# Mutating a helical minibinder against a bacterial RNase H type-1 domain-containing protein

The target is a bacterial RNase H type-1 domain-containing protein: MHQREKREFSELIIHTDGASRGNPGKAGIGVAIYDKNYRLVEEVCRFIGESTNNVAEYHAMILAVQKAIAYNAKKVTFKTDSELLVRQLNGIYRVKSPGLLPLYKELSIFLNKIPAWEIQHVSREENLRADALANKGIDSQSDMR

The starting minibinder is: DEQEEEDRDSFLKIAAVLLEELPRRIRKRKKPNIKAYLEDAAFMFSILMRHYEELQSQLVNRV

All structures and outcomes here come from computation, so each verdict reflects a predicted interface and not a measured affinity.

## The first helix and the target's Phe110 patch

The first mutant combines E2F, I14V and V17Q. In the starting design, our baseline, the binder's Glu2 grazes the target's Met1, His2 and Arg4. Its Ile14 packs against the target's Gln66 and Phe110, and its Val17 against Phe110 and Lys113. Per the model, binding moves downward, and the mutations are dropped. No reliable pose emerges, so there are no new contacts to inspect. Shortening one hydrophobic side chain and making another polar could loosen the packing around Phe110, but this mutant cannot tell us which change is responsible.

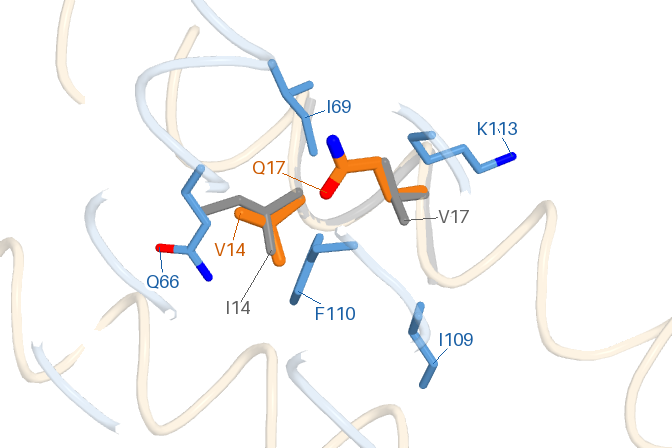
V17Q and I14V, laid onto the earlier pose near the target's Gln66, Phe110 and Lys113, with old side chains gray, new ones orange and target residues blue. Dashes in these pictures mark polar contacts in a single prediction; the text follows the consensus of the predictions, so the two can differ.

E2D alone shortens the binder glutamate that brushes the target's N-terminus. With it in place, the binder is predicted to hold the target as before, and the baseline stands. Asp2 makes no lasting contact, suggesting that the original touch contributes little.

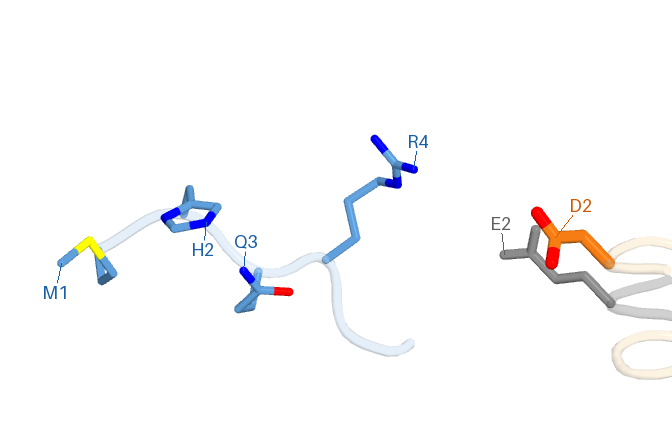
E2D beside the target's Met1, His2, Gln3 and Arg4.

R25F replaces a first-helix arginine that rests on the target's Ile109. The predicted effect on binding is neutral, so Arg25 stays. Phe25 also rests on Ile109, while the binder's Glu21 gains a hydrogen bond to the target's Asn112 and both packing and a salt bridge with Lys113. The ring may simply do the job of arginine's aliphatic stem, and the added contacts bring no evident benefit.

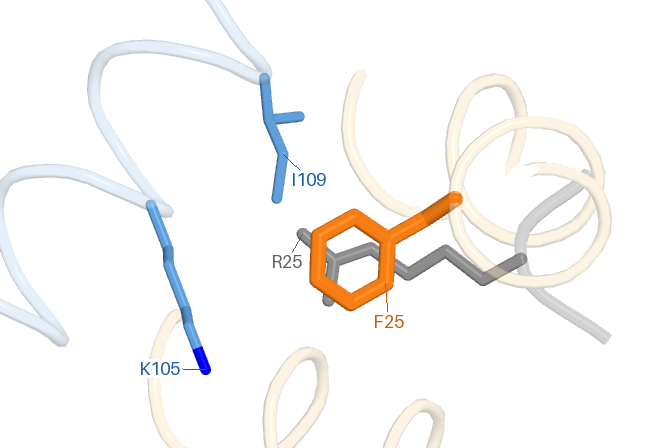
R25F with the target's Lys105 and Ile109.

## The second helix along Arg46, Gln66 and Glu106

E54A removes a binder carboxylate that only skims the target's Arg46. Computed binding is flat against the baseline, which keeps Glu54. Ala54 still skims Arg46. Elsewhere, the binder's Phe43 picks up the target's Glu106, and its Arg25 leaves Ile109. The charge at position 54 appears dispensable.

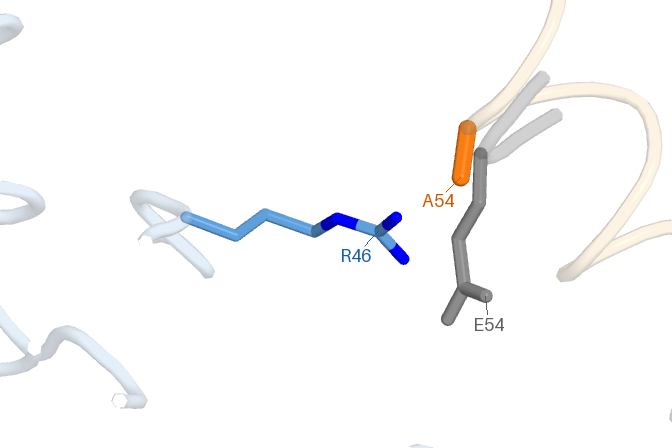
E54A next to the target's Arg46.

H51L replaces a binder histidine that hydrogen-bonds to the target's Gln66 and Glu106. In the model, binding moves upward, and this mutant becomes the baseline. Leu51 gives up those bonds and only brushes Gln66. On the first helix, the binder's Lys13 and Ile14 now pack against the target's Ile69, Lys13 also hydrogen-bonds to that residue's backbone, and Arg25 loses Ile109. I suspect that removing the imidazole lets the binder settle differently, with gains that outweigh the lost bonds.

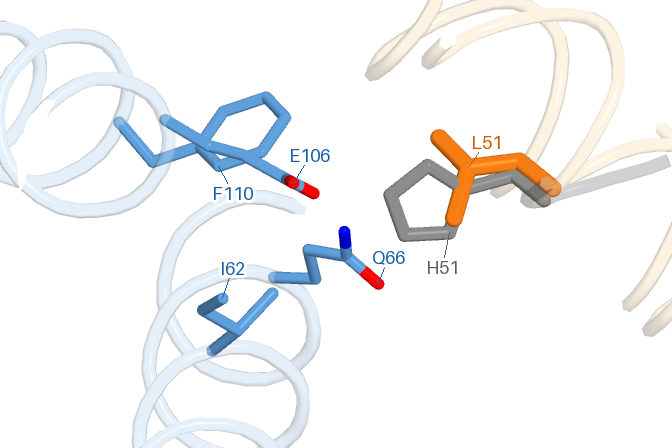
H51L among the target's Ile62, Gln66, Glu106 and Phe110.

E54D shortens the binder's Glu54, which in this baseline forms a salt bridge with the target's Arg46. The mutant is expected to bind about as tightly as before and is not kept. Asp54 makes no steady contact, presumably for lack of reach. As with alanine, the result suggests that little depends on this pairing.

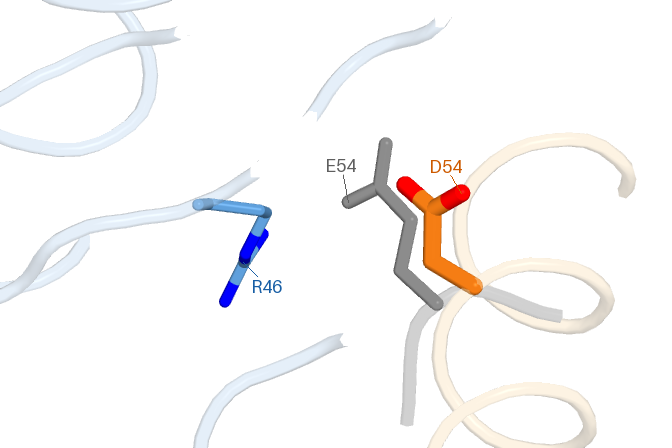
E54D and the target's Arg46.

R50Y replaces the binder arginine that forms a salt bridge with the target's Glu106. The predicted effect is a large reduction in binding, and Arg50 is retained. The model cannot place this mutant with confidence. Tyrosine has no positive charge to offer the carboxylate, and its rigid ring may fit poorly where a flexible chain lay. Either could explain why this salt bridge seems so much harder to replace than the one at position 54.

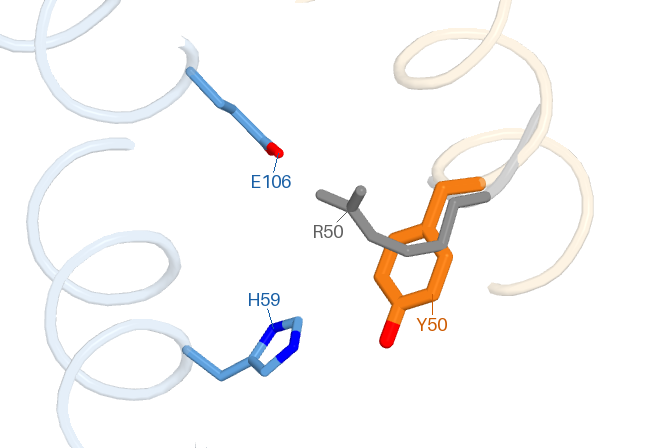
R50Y laid onto the earlier pose, near the target's His59 and Glu106.

## The first helix and the surrounding surface

V17A trims the binder valine that packs against the target's Phe110 and Lys113. Predicted binding is sharply down, with no dependable pose, and the mutation is discarded. Alanine probably leaves a gap against the aromatic ring and the lysine's hydrocarbon stem. Together with the earlier mutant containing V17Q, this suggests that the site needs both bulk and nonpolar character, although only alanine is tested alone.

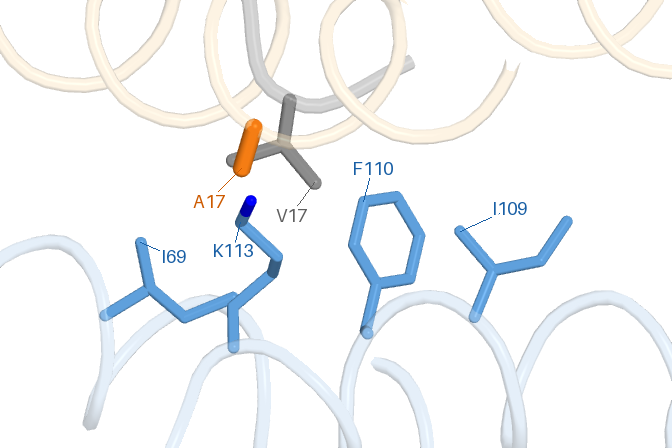
V17A facing the target's Ile69, Ile109, Phe110 and Lys113.

Q3E, L38I and S46K together change binder residues that have no steady contact with the target. Modelled binding moves neither up nor down, and none is carried forward. The replacements also stay clear of the target, which probably explains why the combination is tolerated.

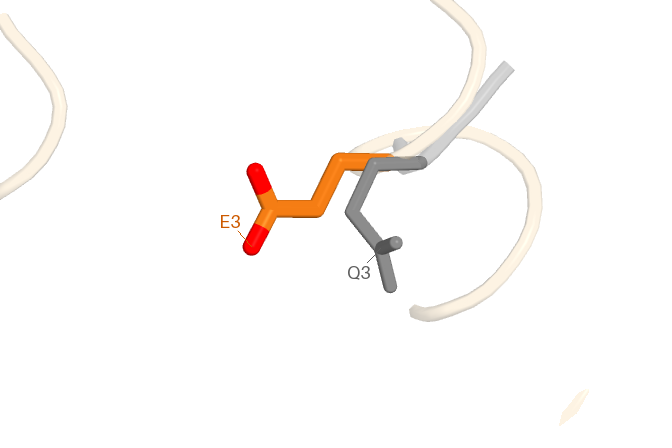
Q3E, with no target residue near enough to draw.

S10E lengthens and charges a binder serine that just reaches the target's Ala70. With this change, the binder is predicted to grip the target more tightly, and Glu10 joins Leu51 in the baseline. The glutamate packs against Ala70 and the target's Lys67, and forms a salt bridge with that lysine. It likely helps in both ways, with methylenes that cover surface serine could not reach and a carboxylate that meets an opposite charge.

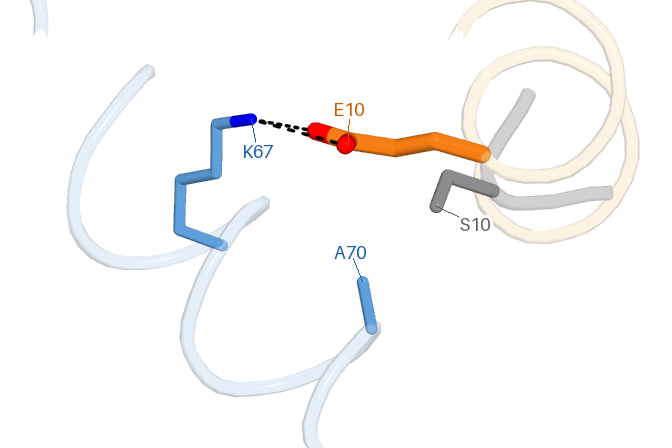
S10E with the target's Lys67 and Ala70.

K35E reverses a charge on the binder's second helix, where Lys35 has no regular partner on the target. The computed effect is neutral, and the lysine stays. Glu35 finds no partner either, so this position seems too remote for its charge to matter.

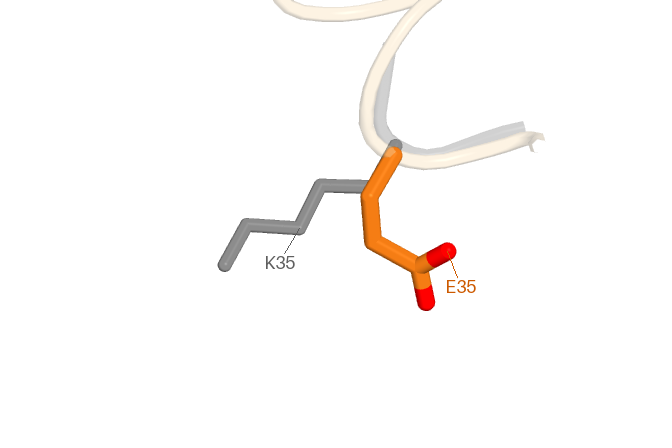
K35E, with no target residue within drawing range.

## The edge near the target's Arg4, and position 51

E6A removes the carboxylate of the binder's Glu6, which in the current baseline only grazes the target's Arg4. Predicted binding is level, and the baseline is unchanged. Ala6 makes no steady contact. Although Glu6 forms a salt bridge with Arg4 in the starting design, it appears to contribute little in this background.

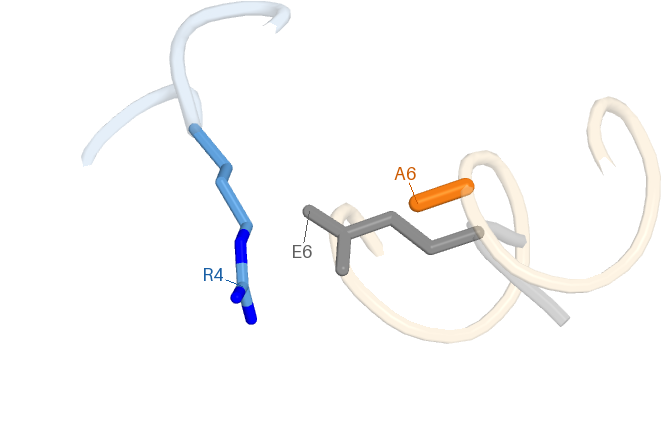
E6A near the target's Arg4.

E6K puts a positive charge in place of that same glutamate beside the target's Arg4. According to the model, binding falls steeply, and the mutation is rejected. No trustworthy pose remains. Since alanine is tolerated, losing the acid is unlikely to be the cause. More plausibly, lysine is repelled by the target's basic N-terminal stretch, which includes Arg4, Lys6 and Arg7.

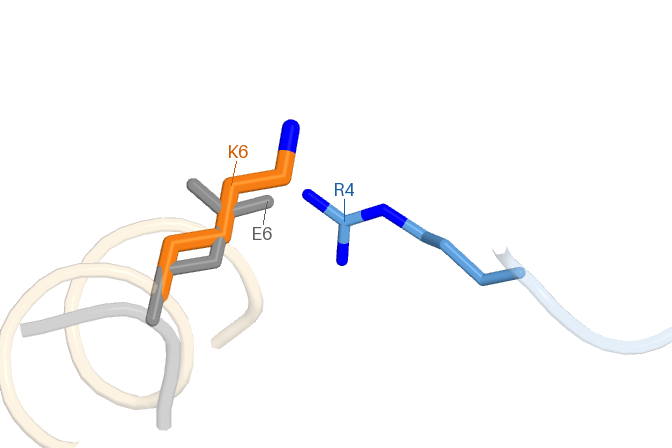
E6K laid onto the earlier pose, beside the target's Arg4.

The next mutant combines E6A, R8I and L51N. The binder's Glu6 grazes the target's Arg4, its Arg8 has no steady contact, and its Leu51 brushes Gln66. So modified, the binder is expected to bind more tightly, and all three mutations enter the baseline.

Ala6 and Ile8 make no lasting contact, while Asn51 hydrogen-bonds to the target's Gln66. The binder's Asp9 gains a salt bridge with the target's Lys6, and its Ile47 packs against Phe110. The binder's Lys13 and Ile14 release Ile69, with Lys13 moving its hydrogen bond to the backbone of the target's Ala70. Asparagine is an appealing explanation, since it restores a bond to Gln66 while being, like leucine, free of histidine's ring. But although E6A alone is neutral, neither L51N nor R8I is isolated, so the credit belongs to the combination.

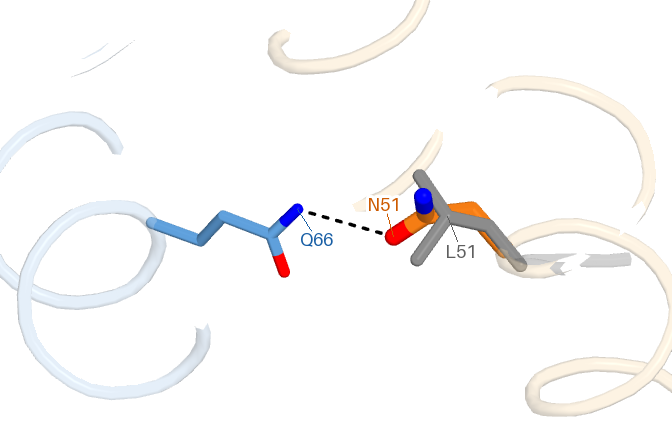
L51N with the target's Gln66.

## Positions around the rim and away from the target

Y37N replaces a second-helix tyrosine that has no steady contact with the target. The predicted effect is an improvement, and Asn37 is carried forward. It makes no steady contact either, so the contacts do not explain the gain. An indirect effect on the binder's own shape is possible.

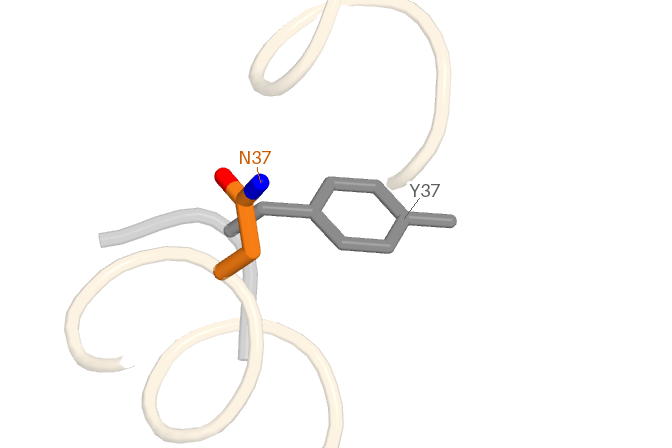
Y37N, with no target residue close enough to show.

F45G strips the side chain from the binder's Phe45, which also lacks a regular target contact. Modelled binding holds steady, and Phe45 stays. Gly45 does not engage the target. The binder's Glu10 no longer lies close to the like-charged Glu42 of the target, but that relief brings no apparent gain.

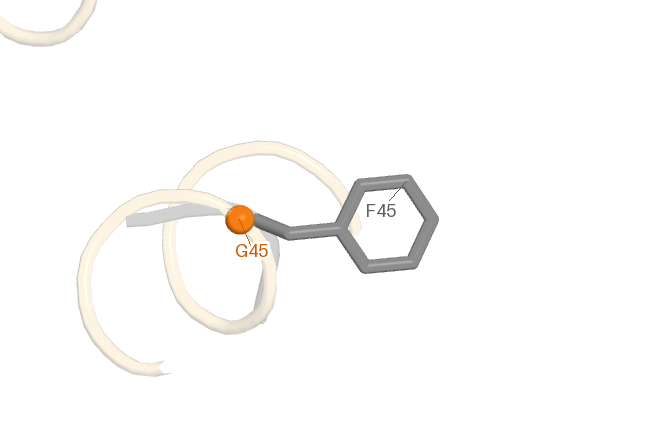
F45G, with no target residue near enough to appear.

E2M changes the binder's Glu2, which by now has no steady contact with the target. Per the model, binding shifts in neither direction, and the baseline is kept. Met2 finds no lasting partner. As with aspartate, this end of the helix seems to contribute little.

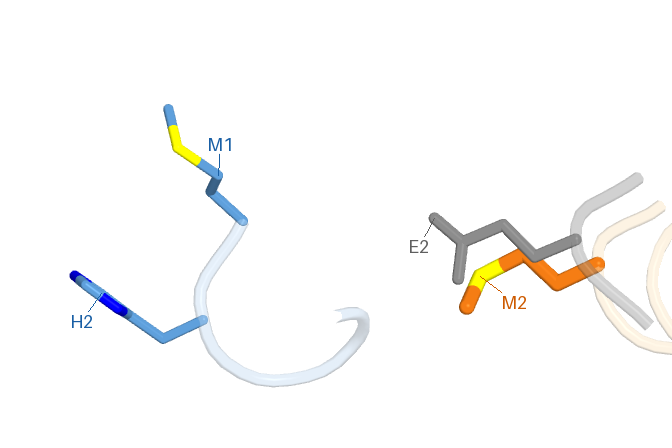
E2M near the target's Met1 and His2.

D9E lengthens the binder's Asp9, which in this baseline no longer holds the target's Lys6 or any other steady partner. The mutant is predicted to bind as before and is not kept. Glu9 makes no steady contact despite its extra reach, consistent with this edge being only loosely engaged.

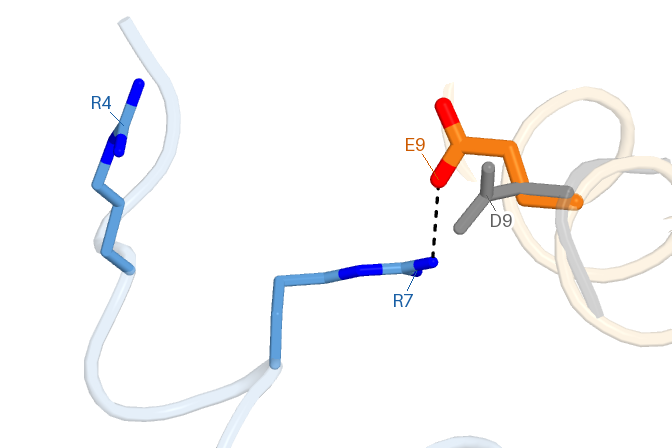
D9E near the target's Arg4 and Arg7.

## The interface as a whole

The best design carries E6A, R8I, S10E, Y37N and H51N, the last reached by way of leucine. Its modelled interface is confident, and it is predicted to bind far better than the starting design.

Its sequence is: DEQEEADIDEFLKIAAVLLEELPRRIRKRKKPNIKANLEDAAFMFSILMRNYEELQSQLVNRV

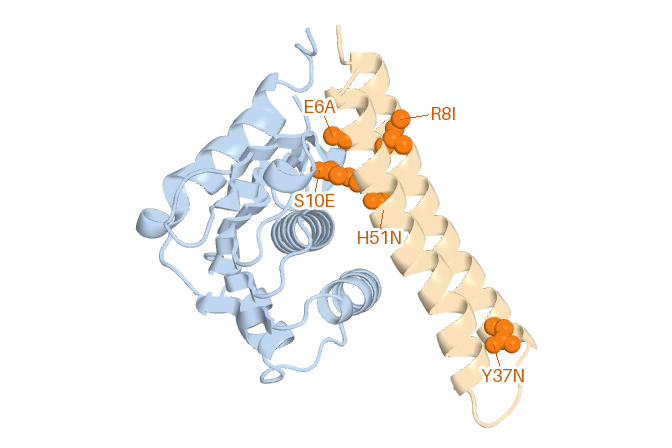
The final complex, with the target pale blue, the binder pale orange and the side chains that differ from the start as orange spheres.

The predictions favor nonpolar cover over the target's Phe110 and Ile109. The binder's Ile14, Val17, Leu18 and Ile47 gather on Phe110, while its Met44 and Glu21 pack against Ile109 and its Phe43 against Pro102, Lys105 and Glu106. Of these, only Val17 is tested alone, and it appears to need more bulk than alanine provides.

Around that patch, the predictions favor complementary charges: arginine at binder position 50 for the target's Glu106, and glutamate at position 10 for Lys67, even with the target's Glu42 nearby. The binder's Glu20 also pairs with Lys113, and its Lys13 hydrogen-bonds to the backbone of Ala70, though neither is tested. At position 51, facing the target's Gln66, leucine is preferred to histidine, and the best design uses asparagine. Asparagine is also favored at position 37, for reasons the contacts leave open.

The predictions argue against shrinking Val17, trading Arg50 for tyrosine, or placing lysine at position 6 near the target's Arg4. They are largely indifferent to the salt bridge with the target's Arg46, and to most changes tried away from the interface.